The target is a DUF4352 domain-containing protein from Streptomyces. The site is a patch of strands and adjoining loops that mixes aromatic and aliphatic side chains with several acidic ones, and the binder is a 115-residue nanobody.

Target sequence: MRAATALLPAVSATLLAGCGDSDSRTDGKASNTPRPSPSTESTPASPTQPTALAIGEPYRWTHPATPENVATSGISTVIGYEQPVSVRNWPADATDAENPEWIAVEVKVCNDNGDDITVFQTPWSLGFRDDTRVETRGLIGSGLPKPEYPVDGGTLRPGDCLRGKIPFVVEKGQRPDRIIYQGGEIGPVEWAVPAS

Starting nanobody: QVQLQESGGGLVQPGGSLRLSCAASGSISGIGLMGWYRQPPGKQREWVATILSNGYINYADSVKGRFAISRDNAKNTVYLQMNDLKPEDTAVYYCNALRFFYRSWGQGTQVTVSS

In silico complex, binder last:
Amino acid sequence: MRAATALLPAVSATLLAGCGDSDSRTDGKASNTPRPSPSTESTPASPTQPTALAIGEPYRWTHPATPENVATSGISTVIGYEQPVSVRNWPADATDAENPEWIAVEVKVCNDNGDDITVFQTPWSLGFRDDTRVETRGLIGSGLPKPEYPVDGGTLRPGDCLRGKIPFVVEKGQRPDRIIYQGGEIGPVEWAVPAS
Amino acid sequence: QVQLQESGGGLVQPGGSLRLSCAASGSISGIGLMGWYRQPPGKQREWVATILSNGYINYADSVKGRFAISRDNAKNTVYLQMNDLKPEDTAVYYCNALRFFYRSWGQGTQVTVSS
């Protein structure tokens, strides 16, 4: 794909060593490396048209290498949304809501290639039409929607996936319009919450 | 890229108190949670307490009411106040931090509860 530099020097030097040609034949090459990493060739996840994904649509991400980790890639997907859900053993003082209503967002995260990764809840949040956000509170305990998504971190090796439900709480009658995934250099990406 | 340094361990009698500290440095922007784990002699590492970046806190049942986790954001330091210590609390205590995909661990500090 690399366009060759169109300049070929007619370089014919006299006995004086001249830089007759400014074009370099050694530098105008297409990338001939036939093995670029898929993460380097993947279409960038562009925010230029941030249409929210439908629930079930996968989001493919890449994280570049650091001094301590190789480049890593994976897939994150919102696979389910439930509002309301029943919870047990969670009194009102576990939330800021006066009339709490519980939501379960089921997600699946897969490690495709690279290093082990740790997954946890804080990259996930809910967005509303009035530009407010609701973050996860990292709740642990019985009575939460199952299967539980790790609060404390779940290690995923390349080739492994982990699926679970993240609880959120809102004021009764409030419904988010999107689920937001963002962390480090990844995202933001959004999934649309169906109107009903 | 997050470095964690624990301090404050030591030998204490049953019923006593210790305060552990964990200072975070390096690439600390984007840490979503920090916490404490412990490894008792001959046992697997177990979770003790977590503090999320928004200040929400959770404890293991075995330490509720006796231990308190807190954070000083200006110093990027998380503390574990341990009261009413019991011989069962003897362990190496590890601080950890989760920054998006990556968990970092400190080297650990020994707590020994013995008469």

Every structure and outcome here reflects a computed view of the interface, with nothing measured at the bench. Numbering runs sequentially along each chain, without an antibody scheme.

At the start, the binder's CDR3 lies against target Trp61, His63, Phe120 and Ile186, while CDR2 meets target Thr122 and the loop around Arg137. Each design is built from and compared with the best so far, which we call the reference.

We begin with p.Leu33Asn and p.Arg103Tyr together. Binder Leu33, in CDR1, grazes target Phe120 and Val151, and binder Arg103, in CDR3, hydrogen-bonds to the backbone of target Asp152. When modeled, the pair appears to impair binding. No reliable pose emerges, so the contacts offer no explanation and neither mutation can be singled out.

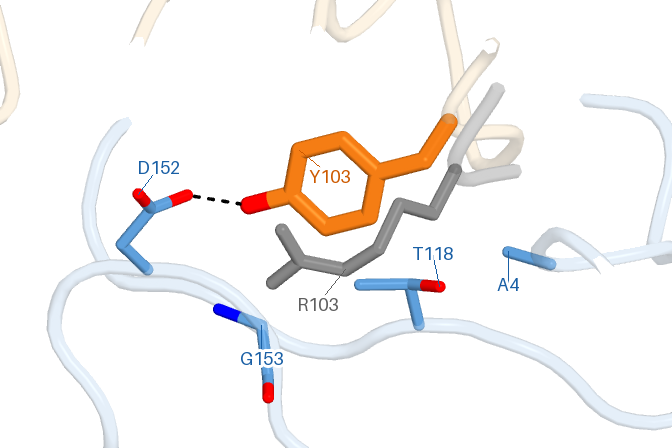
The p.Arg103Tyr mutation near target Thr118, Asp152 and Gly153, with the old side chain gray, the new one orange and target residues blue. Each close-up shows one of several predicted models, with close polar atoms joined by dashes; a bond that most other predictions lack is treated as absent in the text.

In CDR2, p.Leu52Arg replaces a leucine that rests on target Thr122. Set against the reference, the variant is indistinguishable in predicted binding. The pose shifts and the arginine forms a salt bridge with target Asp152, which perhaps only repays the lost packing and the cost of desolvating a charge.

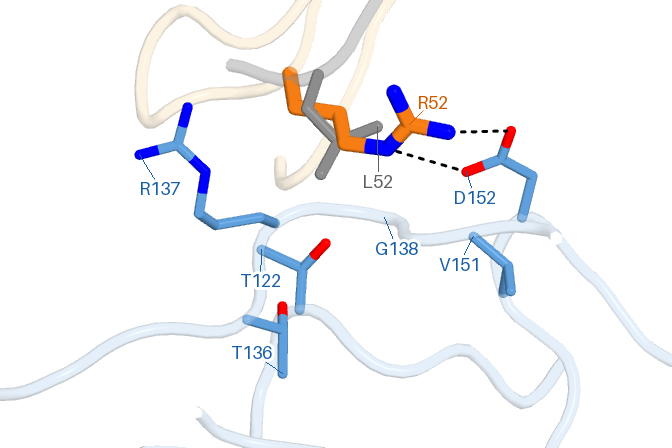
The p.Leu52Arg mutation with target Thr122, Arg137 and Asp152.

The p.Phe101Trp mutation enlarges a CDR3 ring that sits among target Trp61, Ile117 and Ile186, while its backbone pairs with that of target Thr118. Evaluated for its effect on binding, it draws a neutral prediction. In an adjusted pose, the indole keeps those hydrophobic partners, adds target Val109 and hydrogen-bonds to target His63. The backbone pairing is gone, however, so gains and losses may cancel.

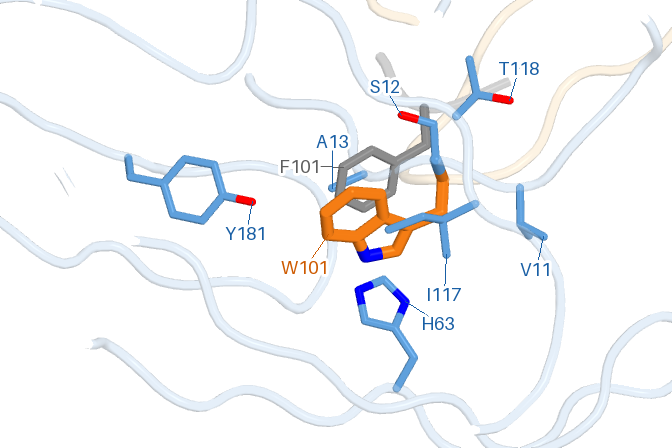
The p.Phe101Trp mutation with target His63, Ile117, Thr118 and Tyr181.

The next design combines p.Leu52Asp and p.Tyr56Ile in CDR2, where the leucine contacts target Thr122 and the tyrosine lies against target Arg137 and Leu139. In the model, this appears to weaken binding. The nanobody can no longer be placed with confidence. Lost packing is a plausible cause, but the two mutations cannot be separated.

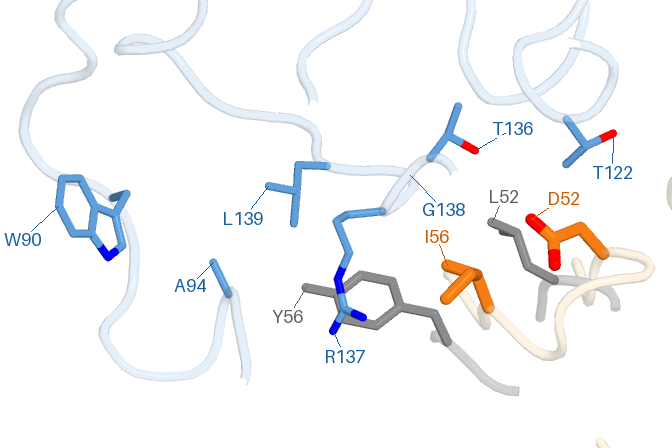
The p.Leu52Asp and p.Tyr56Ile mutations with target Thr122, Arg137 and Leu139.

Back in CDR3, p.Phe100Trp alters a ring that touches target Pro123, Gly183 and Ile186. Compared with the reference, still the starting sequence, its computed binding is about the same. The binder shifts, and the tryptophan trades target Pro123 for His63 and Gly184. Extra aromatic surface seems to buy nothing here.

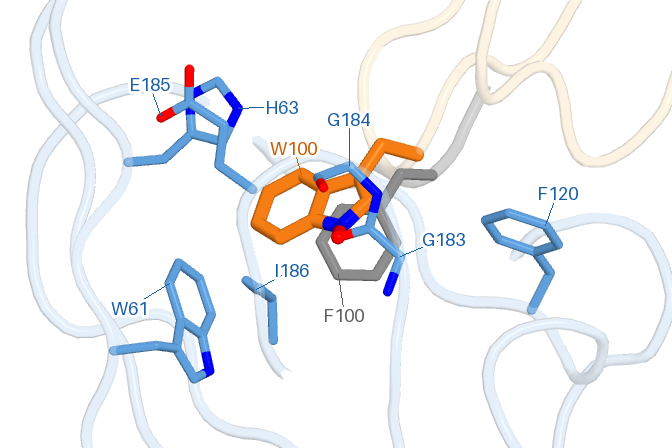
The p.Phe100Trp mutation with target His63, Gly183, Gly184 and Ile186.

At the same position, p.Phe100Glu puts an acid in place of the ring lying on target Pro123, Gly183 and Ile186. The predicted effect on binding is favorable, and this design becomes the reference. With the pose shifted, the glutamate lies against target His63, Gly184 and Glu185 and hydrogen-bonds to the backbone of that last residue. Binder Asn58 also gains packing with target Ile140, and binder Phe101 with target Val119. The backbone bond and new seating probably outweigh having two carboxylates close together.

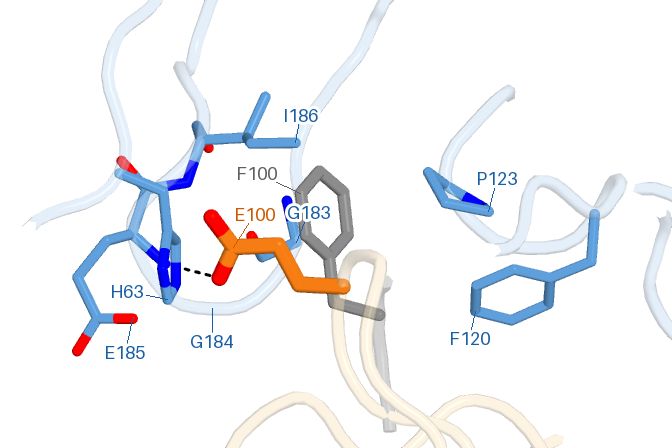
The p.Phe100Glu mutation with target His63, Gly184, Glu185 and Ile186.

In CDR1, p.Gly32His adds a side chain where glycine only skims target Phe120 and Thr122. As modeled, it appears to impair binding severely. The histidine leans on target Phe120 and hydrogen-bonds to Thr122, but the pose moves, and binder Leu33, Glu100 and Phe101 each lose some packing. It may be levering its neighbors out of place.

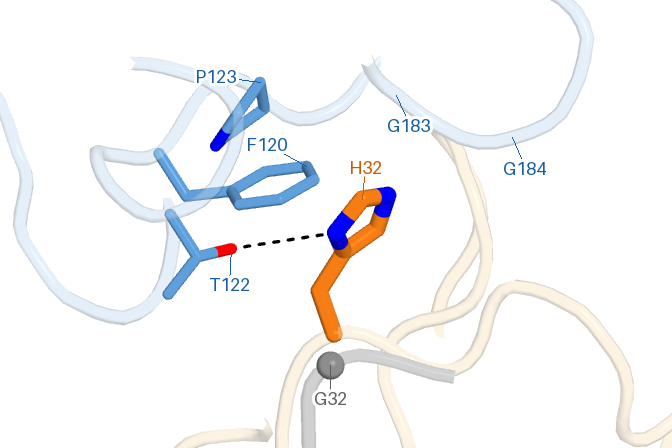
The p.Gly32His mutation with target Phe120, Thr122 and Pro123.

The p.Asn54Asp mutation changes a CDR2 amide that hydrogen-bonds to the backbone of target Thr136. Against the reference, its predicted binding is far inferior. The aspartate makes a salt bridge with target Arg137, but the backbone bond disappears, as does the hydrogen bond from binder Tyr56 to that arginine. Aspartate cannot donate to a backbone carbonyl, and nearby target Glu135 may also repel it.

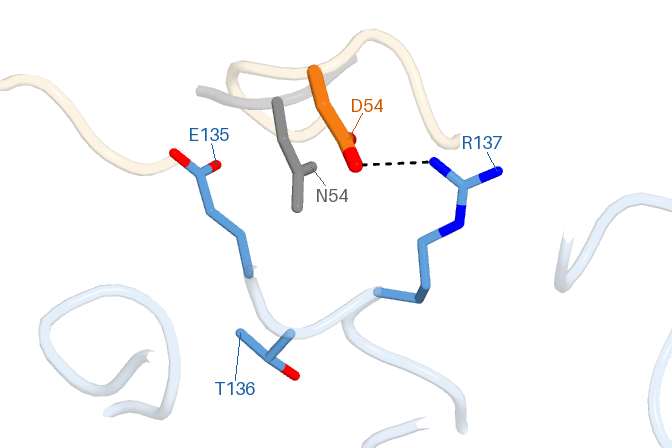
The p.Asn54Asp mutation with target Glu135, Thr136 and Arg137.

Now p.Gly32Trp is paired with p.Leu52Ile. The glycine lies just within reach of target Phe120 and Thr122, and the leucine presses on the same threonine. The computed call on binding is unfavorable. The tryptophan spreads over target Phe120, Thr122, Pro123 and Gly183, while the isoleucine only brushes the target loop from Thr136 to Gly138. The indole might hold CDR2 away from the surface, though either mutation could be responsible.

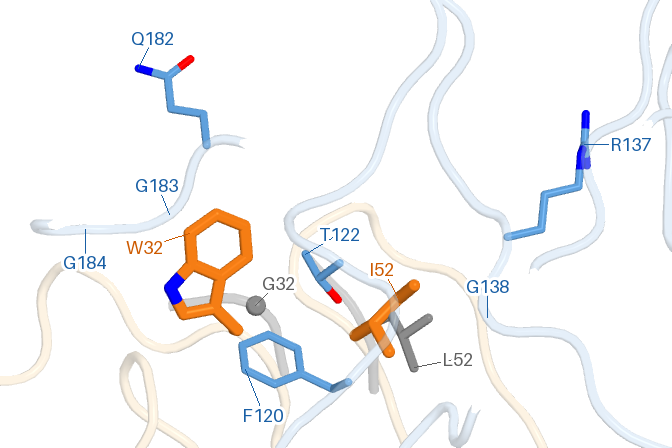
The p.Gly32Trp and p.Leu52Ile mutations with target Phe120, Thr122, Arg137 and Gly183.

With p.Asn54Arg, a long basic side chain replaces the amide bonded to the backbone of target Thr136. Modeling suggests that it enhances binding, and it joins Glu100 in the reference. The arginine lies along target Glu135 and forms a salt bridge with it, although binder Leu52 and Phe101 give up some packing. Taken with the aspartate result, this suggests that complementing target Glu135 matters more here than pairing with Arg137.

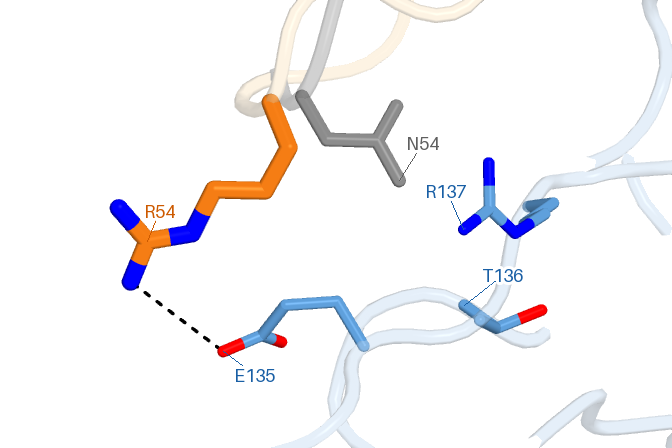
The p.Asn54Arg mutation with target Glu135, Thr136 and Arg137.

On this background p.Gly32His comes up again, with the glycine still in faint contact with target Phe120 and Thr122. Set beside the new reference, the variant is predicted to bind far less well. This time there is no dependable pose to inspect, although crowding would fit the earlier histidine model.

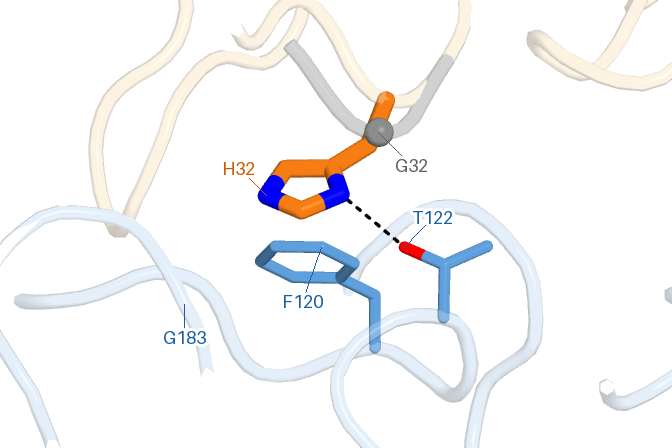
The p.Gly32His mutation with target Phe120, Thr122 and Gly183.

Next, p.Leu52Ile is made alone, at a leucine that now only grazes target Thr122 and the stretch from Thr136 to Gly138. Its effect on binding is computed to be unfavorable. The isoleucine settles against target Thr122 and Arg137, but binder Thr50 loses its hydrogen bond to target Asp152. Branching close to the backbone may disturb a polar contact worth more than the added packing.

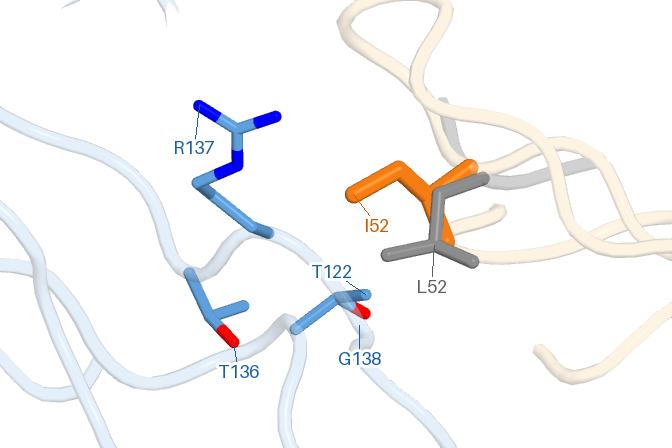
The p.Leu52Ile mutation with target Thr122, Thr136, Arg137 and Gly138.

Another CDR2 design joins p.Ser53Leu to p.Tyr56Arg. The serine scarcely reaches target Thr122, whereas the tyrosine covers target Thr136 and Arg137 and hydrogen-bonds to the latter. The modeled pair appears to weaken binding greatly, and it yields no trustworthy pose. An arginine facing target Arg137 could be repelled, but the bulkier leucine may contribute too.

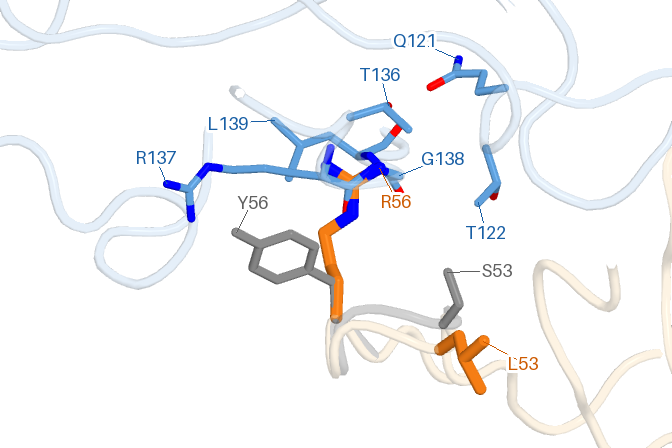
The p.Ser53Leu and p.Tyr56Arg mutations, laid onto the earlier design's pose, with target Thr122, Thr136 and Arg137.

In CDR1, p.Gly30Ile replaces a glycine in glancing contact with target Gly184. Relative to the reference, predicted binding is inferior. The isoleucine does fit against that target residue, but the binder moves and its Thr50 again loses the bond to target Asp152. A peripheral contact seems to come at the expense of a more useful one.

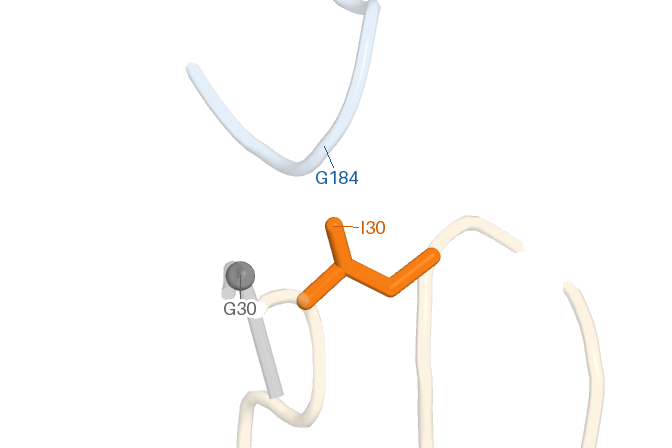
The p.Gly30Ile mutation with target Gly184.

In CDR2, p.Thr50Asn is combined with p.Leu52Ile. The threonine hydrogen-bonds to target Asp152, and the leucine sits loosely by target Thr122 and the Arg137 loop. The prediction for binding is favorable, and both mutations enter the reference. The isoleucine meets target Thr122 and Arg137 as before, but now the asparagine holds the bond to target Asp152. In the shifted pose, binder Leu33 leaves target Phe120 for Val151 and Asp152, and binder Tyr37 closes in on the same aspartate. Since p.Leu52Ile alone did worse, the asparagine makes the difference on this background, perhaps through its longer reach. Its effect alone is untested.

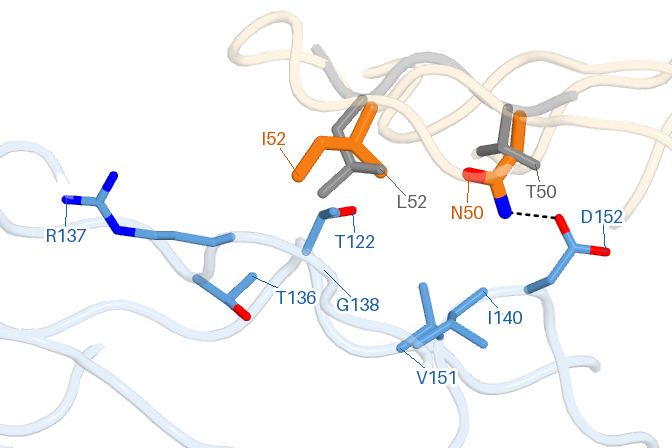
The p.Thr50Asn and p.Leu52Ile mutations with target Thr122, Arg137, Val151 and Asp152.

That design is the best overall. It carries p.Thr50Asn, p.Leu52Ile, p.Asn54Arg and p.Phe100Glu, has a confidently modeled interface, and is predicted to bind far better than the starting nanobody.

Final nanobody: QVQLQESGGGLVQPGGSLRLSCAASGSISGIGLMGWYRQPPGKQREWVANIISRGYINYADSVKGRFAISRDNAKNTVYLQMNDLKPEDTAVYYCNALREFYRSWGQGTQVTVSS

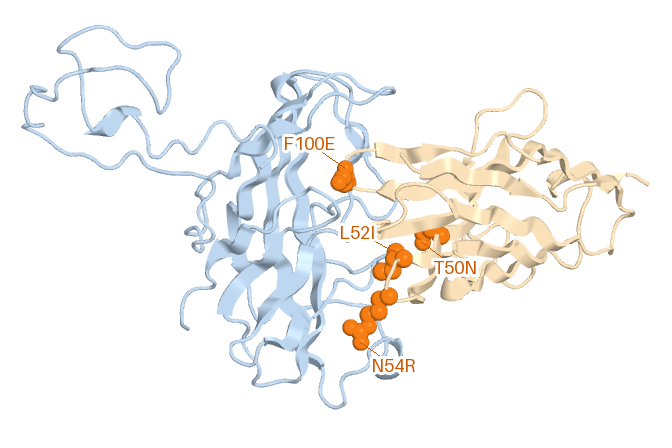
The whole final complex, with the target pale blue, the binder pale orange and side chains that differ from the start as orange spheres.

Above all, the predictions favor a binder that surrounds target Asp152 with hydrogen-bond donors, here binder Tyr37, Asn50 and Arg103, the last also forming a salt bridge. In CDR3 they favor glutamate over an aromatic ring at position 100, where it bonds to target His63 and the backbone of Glu185. Hydrophobic contact comes from binder Leu98 on target Phe120 and from an aromatic at binder position 101 among target Trp61, Ile117 and Ile186, where phenylalanine does as well as tryptophan.

In CDR2, the favored design keeps binder Tyr56 against target Arg137 and binder Asn58 bonded to the backbone of target Gly138 and Ile140. Isoleucine at binder position 52 is favored only alongside Asn50. Arginine is preferred at binder position 54, probably because of target Glu135, although that salt bridge is not evident in the final model.

The predictions argue against aspartate at binder position 54, bulky replacements for binder Gly30 and Gly32 and, less certainly because those mutations came in pairs, giving up binder Tyr56 or Arg103. On this surface, a new contact tends not to be favored when it costs an existing hydrogen bond elsewhere.